Client: The target is odorant binding protein C09 from Tenebrionidae: MRASAVFLSSFIISIQAAAFNNPEDELRRSAACLEQSKVSSESIKNLQIGNFDDDERLKEYLFCVSKNAGYQDPAGHLQHEMIRLRFKGGRYSDDTINEVLQQCGHQKDTPQETAFQFMKCAYQNAFPRNYK

The starting nanobody, numbered sequentially, is: QVQLVESGGGLVQPGGSLRLSCVASGFTDDSTIMNWFRQAPGKEREFVAGVILDHLIIYYADSVKGRFTVSRDDAKNTVYLQMNSLKPEDTGVYYCKRTDVTTDDELWGQGTQVTVSS

Predicted starting complex, target first:
Amino acid sequence: MRASAVFLSSFIISIQAAAFNNPEDELRRSAACLEQSKVSSESIKNLQIGNFDDDERLKEYLFCVSKNAGYQDPAGHLQHEMIRLRFKGGRYSDDTINEVLQQCGHQKDTPQETAFQFMKCAYQNAFPRNYK
Amino acid sequence: QVQLVESGGGLVQPGGSLRLSCVASGFTDDSTIMNWFRQAPGKEREFVAGVILDHLIIYYADSVKGRFTVSRDDAKNTVYLQMNSLKPEDTGVYYCKRTDVTTDDELWGQGTQVTVSS
Repeated sequence: MRASAVFLSSFIISIQAAAFNNPEDELRRSAACLEQSKVSSESIKNLQIGNFDDDERLKEYLFCVSKNAGYQDPAGHLQHEMIRLRFKGGRYSDDTINEVLQQCGHQKDTPQETAFQFMKCAYQNAFPRNYK
Repeated sequence: QVQLVESGGGLVQPGGSLRLSCVASGFTDDSTIMNWFRQAPGKEREFVAGVILDHLIIYYADSVKGRFTVSRDDAKNTVYLQMNSLKPEDTGVYYCKRTDVTTDDELWGQGTQVTVSS
């Protein structure tokens, strides 16, 4: 079953889109993040199957989309209330959301590293690890 | 010359499947979004699905998620919309649209009719 690849792509992008109901604008904003970060299509492909390349361009891309979703402010500070709201709209339970924020909601040295580590950790804590 | 040609529409019973094609010529993947929209009688045109061609990032409207799949055939410059488990509310004219995100140039296809009826 290829559900996990489709799910992760939906996870990253729908986190960005959940609150606004204009999916064409969200696609344009995502495309702008791709252009700004210069992230490779290979790194995006890896991300879609749950592999987070340790690459500065991917981290820049993830910070860009995190800002668009309101998960981080422009200075890189995690916005726990917005994260909770978006995850709740994305079908996650309150218990899962609380666990993700507790385990993953930590500032790192840079906004880009914060985005990268948060999304990697959230994926690992919100998504079953032994998916067949 | 950039052109978009849709095909694959038709009449199908509820629960059936159709595969739409959007053949695009005269452009490259760079900075290109290809979207599927639909318009039911008496309603405004609505987003169905879209893809950022350069990175294959795909986005679906909630109403079609899990039932519709976007794919492409690199050899033919074709974007497909596989529509499964079709419902009467999926009835409408389906359009593909190309957007160049650097110039904001937009191009619409002519549309293909999909009718889901008993």

Consultant: All structures and binding effects here are computed, and would need confirming by experiment.

Client: What about the nanobody's isoleucine 33 to alanine in CDR1, with glycine 50 to glutamine and isoleucine 52 to threonine in CDR2? Both isoleucines rest on target Leu27 and Ala31; Gly50 grazes Leu27.

Consultant: This step comes out far behind in the prediction, with no reliable pose. Shrinking both isoleucines probably strips away central hydrophobic contact.

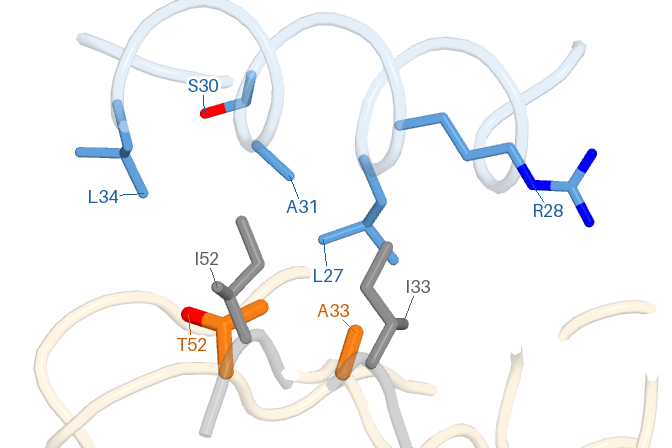
Isoleucine 52 to threonine and isoleucine 33 to alanine, overlaid near target Leu27 and Ala31, with old side chains gray, new ones orange and target residues blue. Throughout, dashed lines are the polar contacts of just the one model drawn; the discussion ignores those that don't recur across predictions.

Client: And isoleucine 33 to valine, leucine 56 to asparagine, isoleucine 57 to aspartate and tyrosine 59 to tryptophan? In CDR2, Leu56 brushes target Gln48, Ile57 covers Leu34 and Ile44, and Tyr59 meets Ile13 and Leu27.

Consultant: That is predicted to bind worse. Val33 retains only target Leu27, Trp59 trades Ile13 for Glu26, and Asp57 makes only glancing contact. A charge probably suits that greasy patch poorly.

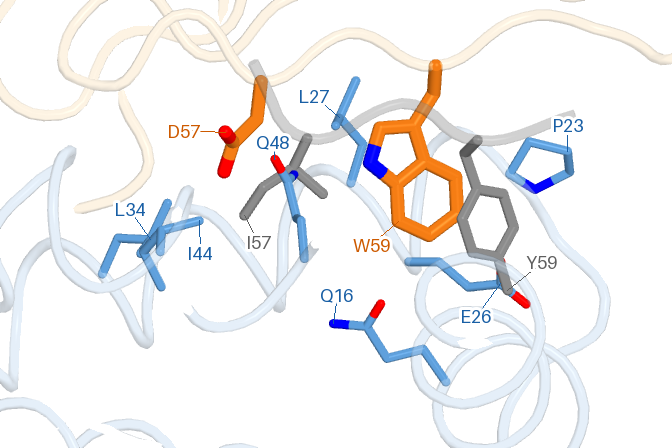
Tyrosine 59 to tryptophan and isoleucine 57 to aspartate, near target Leu27, Leu34 and Ile44.

Client: Aspartate 54 to glycine, histidine 55 to phenylalanine and, in CDR3, valine 101 to leucine? Asp54 skims target Ser41, Val101 touches Ala31, and His55 lies against Leu34, Ser41 and Ile44, hydrogen-bonding to Val39's backbone.

Consultant: A large predicted loss. No dependable pose emerges, so the cause is unclear.

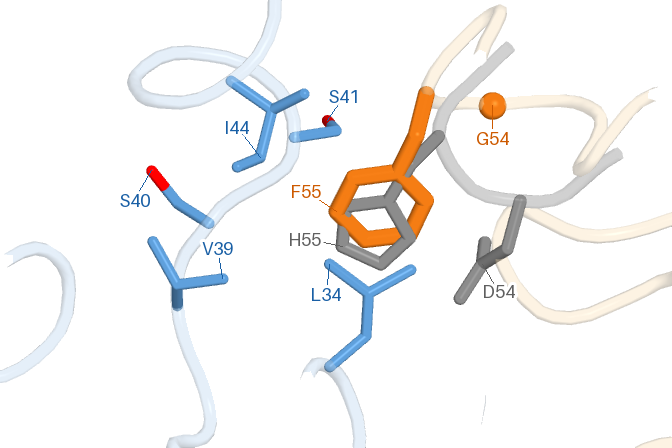
Histidine 55 to phenylalanine and aspartate 54 to glycine, near target Leu34 and Ser41.

Client: Suppose we combine isoleucine 33 to threonine, asparagine 35 to leucine, isoleucine 52 to methionine and leucine 56 to aspartate? Alongside the two central isoleucines, Asn35 lightly touches target Glu24 and Leu27.

Consultant: The combination is predicted to be strongly deleterious and finds no convincing pose. Again, disturbing both isoleucines may be responsible.

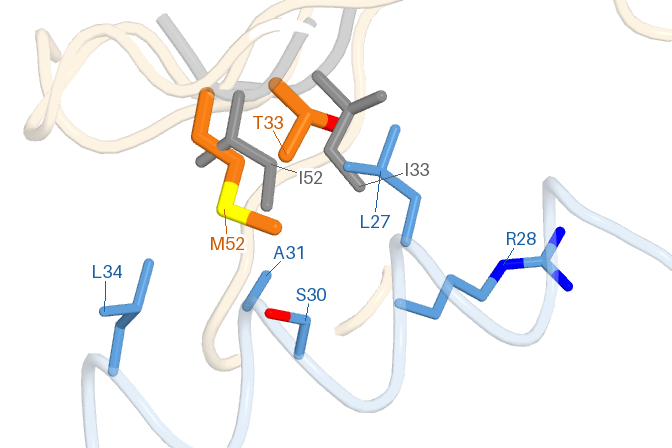
Isoleucine 52 to methionine and isoleucine 33 to threonine, near target Leu27 and Ala31.

Client: Aspartate 29 to phenylalanine, histidine 55 to phenylalanine, aspartate 105 to glutamate and glutamate 106 to aspartate? Neither aspartate has a steady partner; Glu106 salt-bridges target Arg28.

Consultant: It comes out behind in the prediction, and its uncertain pose leaves no contacts to explain why.

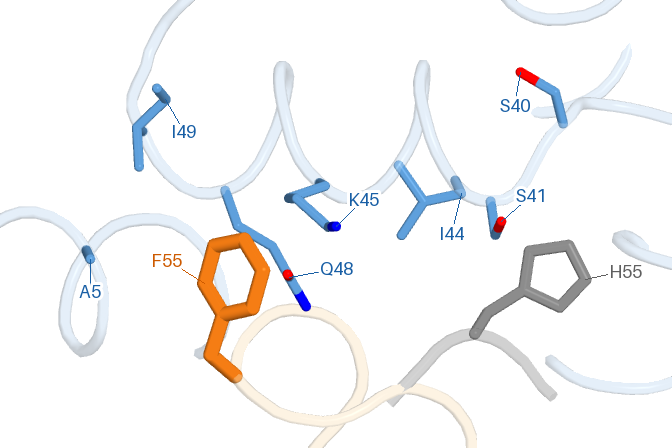
Histidine 55 to phenylalanine, overlaid near target Ser41 and Ile44.

Client: How about serine 31 to valine, histidine 55 to phenylalanine and threonine 99 to isoleucine? Ser31, in CDR1, has no stable contact; Thr99, in CDR3, grazes target Glu24 and Arg28.

Consultant: This is a predicted gain and becomes the parent. Val31 reaches target Ala31 and Glu35, and Ile99 settles against Glu24 and Arg28. Phe55 gives up the hydrogen bond but packs against target Val39 too. Broader nonpolar contact likely helps, though no replacement earns individual credit.

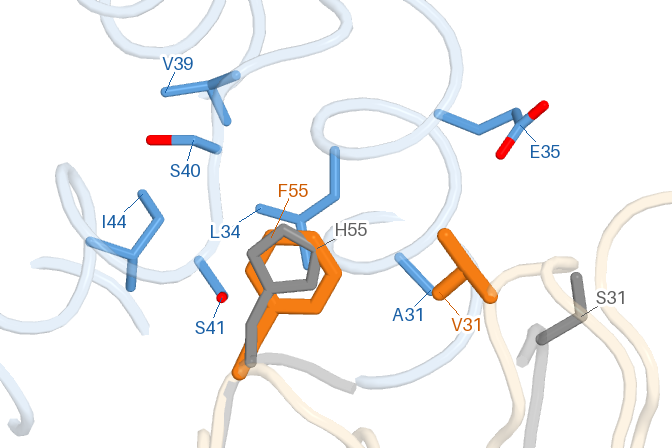
Histidine 55 to phenylalanine and serine 31 to valine, near target Ala31, Leu34 and Val39.

Client: From there, phenylalanine 55 to glutamine, tyrosine 59 to glycine and isoleucine 99 to tyrosine? Tyr59 currently spans target Ile13, Pro23 and Leu27.

Consultant: The step is predicted to be neutral, so the parent stays. Gln55 hydrogen-bonds to target Ser41 and Gln48, perhaps offsetting the packing lost at Gly59 and Tyr99.

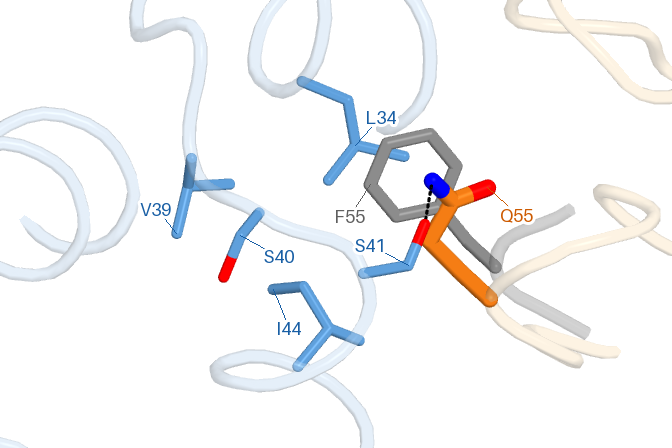
Phenylalanine 55 to glutamine, near target Leu34, Ser41 and Ile44.

Client: Isoleucine 57 to tyrosine, valine 101 to isoleucine and threonine 102 to tryptophan? Ile57 contacts target Ile13, Leu34 and Ile44, Val101 meets Ala31, and Thr102 brushes Glu35.

Consultant: That is predicted to bind much worse. Ile101 adds target Glu35, but Trp102 finds no partner. Tyr57 hydrogen-bonds to target Gln16 and Ser30 while abandoning Leu34 and Ile44, probably a poor exchange.

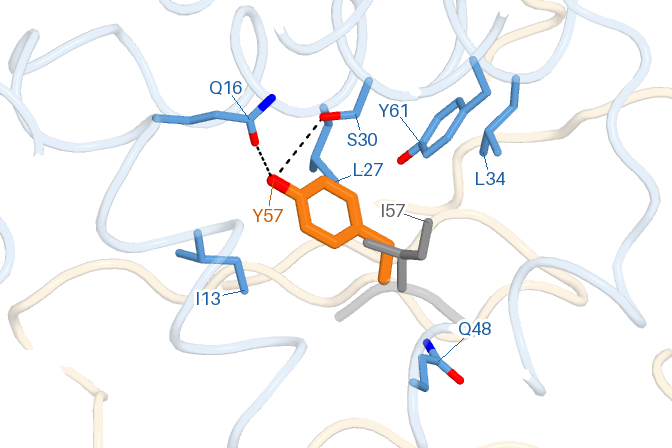
Isoleucine 57 to tyrosine, near target Gln16, Ser30 and Leu34.

Client: Isoleucine 33 to valine, phenylalanine 55 to tyrosine, valine 101 to isoleucine and threonine 102 to serine? Ile33 touches target Leu27, Arg28 and Ala31; Phe55 sits by Val39.

Consultant: The prediction hardly moves. Tyr55 hydrogen-bonds to target Val39's backbone and Ile101 adds Ala32 and Glu35, possibly balancing Val33's loss of Arg28 and Ala31.

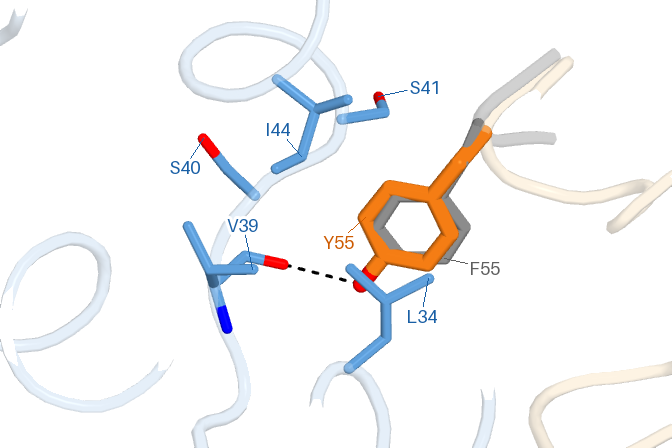
Phenylalanine 55 to tyrosine, near target Val39, Ser40 and Ser41.

Client: Phenylalanine 55 to methionine, isoleucine 57 to tyrosine and glutamate 106 to aspartate? The first two share target Leu34 and Ile44; Glu106 pairs with Arg28.

Consultant: This falls far behind in the prediction. Asp106 preserves the salt bridge, so suspicion falls on CDR2: Met55 loses target Val39 and Ser41, and Tyr57 turns toward Ser30 and Tyr61.

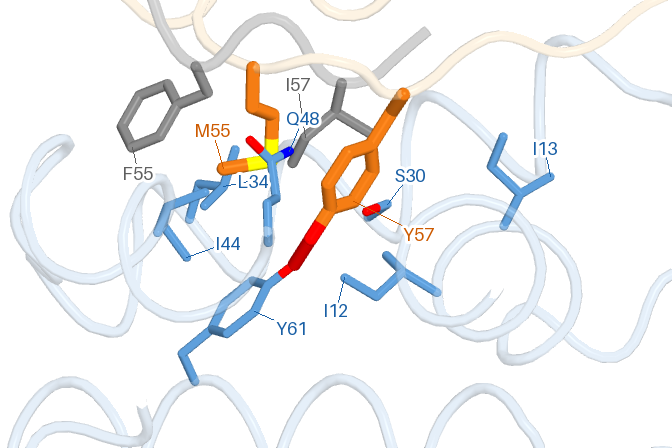
Isoleucine 57 to tyrosine and phenylalanine 55 to methionine, near target Leu34, Ile44 and Tyr61.

Client: Aspartate 54 to asparagine, isoleucine 57 to leucine and isoleucine 58 to leucine? Flanking Ile57, Asp54 skims target Ser41 and Lys45, and Ile58 skims Ile13.

Consultant: The predicted loss is large. The pose shifts and Leu57 merely grazes target Tyr61, suggesting that shape matters here as well as hydrophobicity.

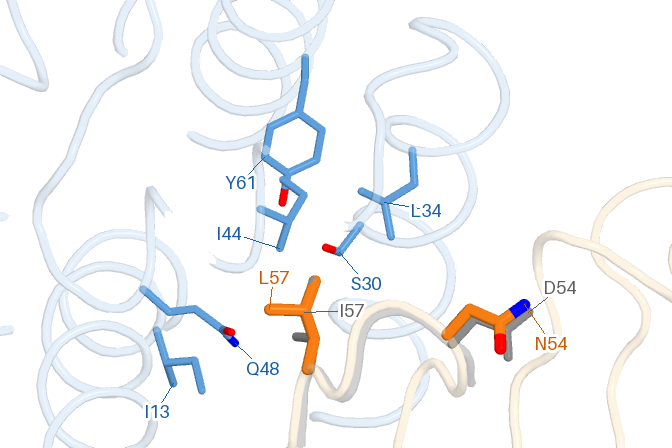
Isoleucine 57 to leucine and aspartate 54 to asparagine, near target Leu34, Ile44 and Tyr61.

Client: Aspartate 30 to serine, aspartate 100 to valine, valine 101 to isoleucine and threonine 102 to arginine? Neither aspartate holds a contact; Val101 meets target Ala31, and Thr102 brushes Glu35.

Consultant: This comes out ahead in the prediction and is the new parent. Target Glu35 gains a salt bridge from Arg102 and hydrogen bonds from the binder's Ser30 and Val31, while Ile101 covers target Ala31, Ala32 and Glu35. Val100 stays unengaged, but removing two negative charges may ease the approach to that glutamate.

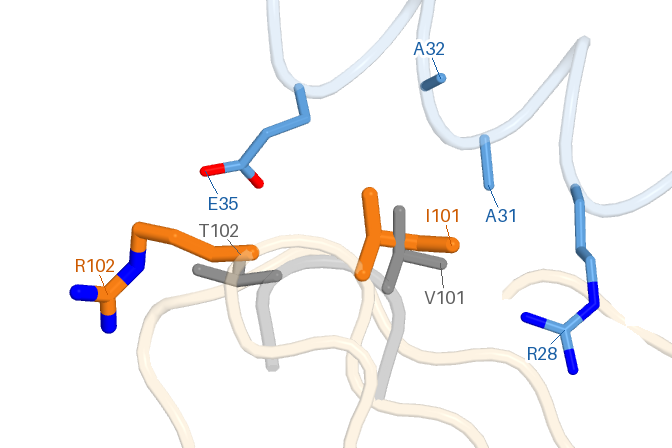
Valine 101 to isoleucine and threonine 102 to arginine, near target Ala32 and Glu35.

Client: Aspartate 54 to glutamate, lysine 97 to methionine and isoleucine 101 to glutamine? Asp54 grazes target Ser41, Lys97 salt-bridges Glu24, and Ile101 covers the two alanines.

Consultant: That is predicted to be severely deleterious. The nanobody docks elsewhere, with Glu54 by target Tyr71 and Tyr92, and Gln101 near Phe127. Losing a charge pair and a nonpolar contact together may unseat it.

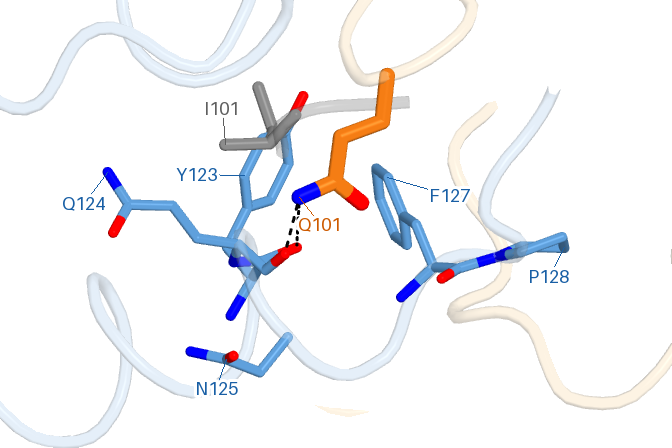
Isoleucine 101 to glutamine, overlaid near target Tyr123 and Phe127.

Client: Valine 31 to lysine, phenylalanine 55 to isoleucine and isoleucine 58 to proline? Val31 touches target Ala31, Leu34 and Glu35, Phe55 reaches Val39 and Ser41, and Ile58 skims Ile13.

Consultant: Predicted binding is far worse. Lys31 loses target Ala31 without forming a salt bridge, and Ile55 retains only Leu34 and Ile44. Proline may also strain the backbone.

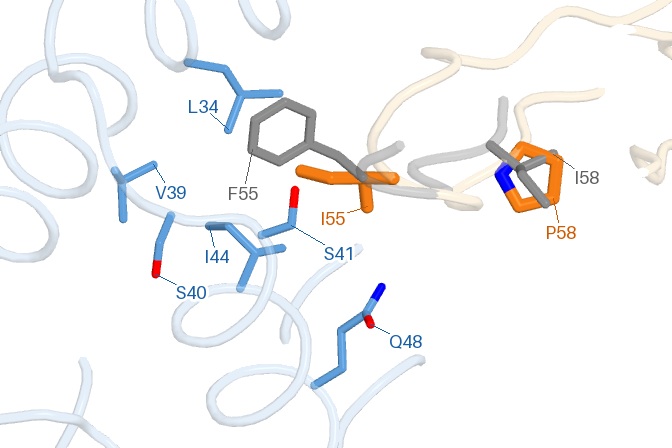
Phenylalanine 55 to isoleucine and isoleucine 58 to proline, near target Leu34, Val39 and Ile44.

Client: Asparagine 35 to aspartate, glycine 50 to isoleucine, isoleucine 101 to leucine and aspartate 104 to glutamate? Asn35 now hydrogen-bonds to target Glu24, Gly50 borders Leu27, and Asp104 pairs with Arg28.

Consultant: A heavy predicted loss, without a trustworthy pose. Asp35 could repel target Glu24, and Ile50 may crowd the interface.

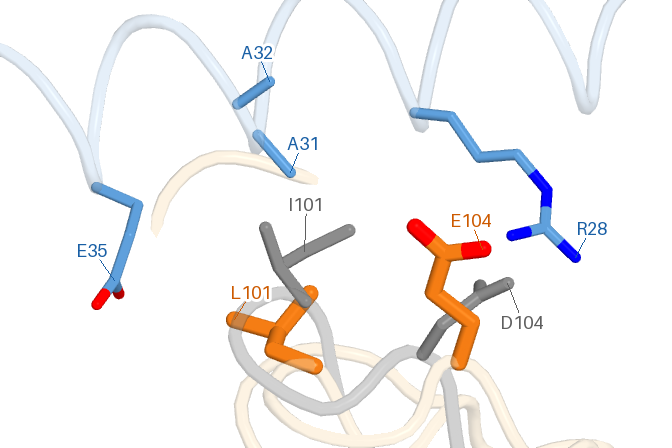
Isoleucine 101 to leucine and aspartate 104 to glutamate, overlaid near target Arg28 and Ala31.

Client: Serine 30 to glycine, phenylalanine 55 to tyrosine, leucine 56 to glycine and arginine 102 to serine? Ser30 and Arg102 both engage target Glu35; Leu56 brushes Gln48.

Consultant: It is predicted to bind about as well as the parent, which stays. Both links to target Glu35 fade, so they may be dispensable, or Tyr55's hydrogen bond to Val39 may compensate.

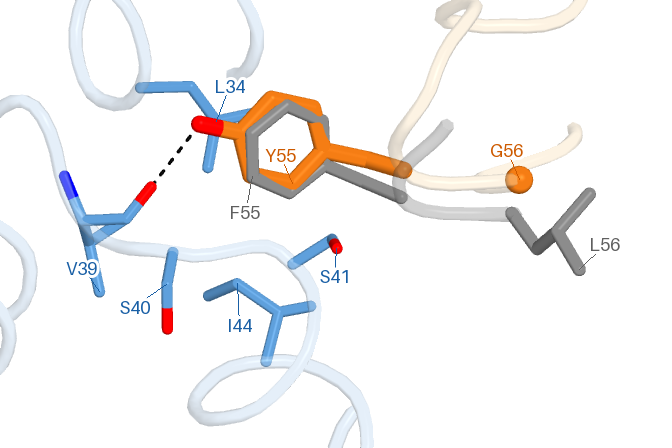
Phenylalanine 55 to tyrosine and leucine 56 to glycine, near target Val39 and Ile44.

Client: Serine 30 to threonine, glycine 50 to leucine, isoleucine 57 to arginine and isoleucine 99 to valine? Ile57 now rests on target Ile44, and Ile99 on Glu24 and Arg28.

Consultant: The step lands far behind in the prediction, its pose unresolved. Bulk at position 50 and charge at 57 are plausible causes.

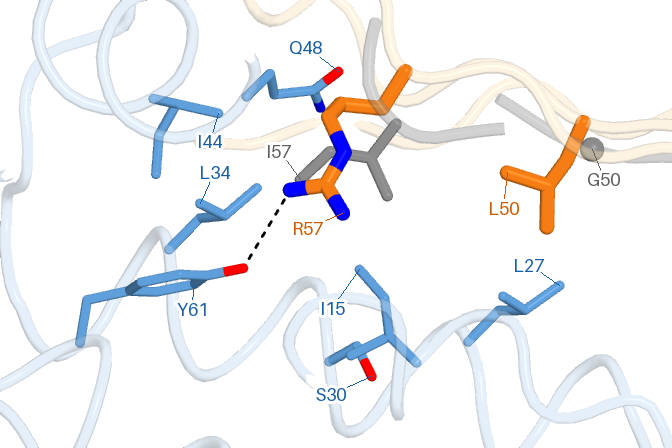
Isoleucine 57 to arginine and glycine 50 to leucine, near target Leu27 and Ile44.

Client: Serine 30 to leucine, glycine 50 to valine, phenylalanine 55 to methionine and isoleucine 99 to phenylalanine? They face target Glu35, Leu27, Val39 and Arg28, respectively.

Consultant: Another large predicted loss with no credible pose. Every enlargement of Gly50 accompanies this result, hinting at tight space, though none occurs alone.

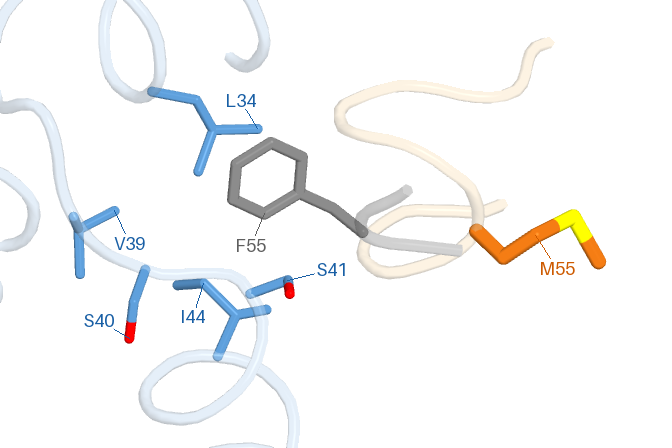
Phenylalanine 55 to methionine, overlaid near target Leu34, Val39 and Ile44.

Client: Which design is best overall?

Consultant: The parent carrying Ser30, Val31, Phe55, Ile99, Val100, Ile101 and Arg102. It is predicted to bind far better than the start, with a moderately confident interface: QVQLVESGGGLVQPGGSLRLSCVASGFTDSVTIMNWFRQAPGKEREFVAGVILDFLIIYYADSVKGRFTVSRDDAKNTVYLQMNSLKPEDTGVYYCKRIVIRTDDELWGQGTQVTVSS

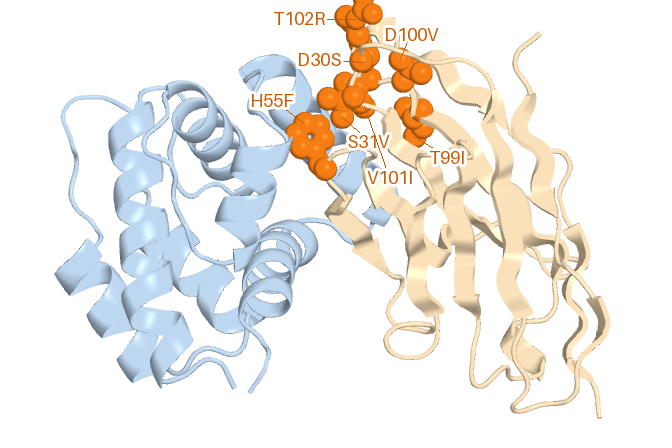
The whole complex, with the target pale blue, the binder pale orange and side chains that differ from the start as orange spheres.

Client: What does this target want from a binder?

Consultant: The predictions favor branched nonpolar side chains along the target helix bearing Leu27, Ala31 and Leu34, supplied by the binder's Val31, Ile33, Ile52 and Ile101. Toward target Val39 and Ile44, they favor isoleucine at 57 and an aromatic ring at 55, where glutamine also seems tolerated.

Around that core, they favor complementary partners: Asn35 and Lys97 for target Glu24, Asp104 and Glu106 for Arg28 and, less certainly, Ser30 and Arg102 for Glu35. They argue against enlarging Gly50, replacing Ile57, changing Ile33 and Ile52 together, or putting methionine or isoleucine at 55, although each lesson rests on combined replacements.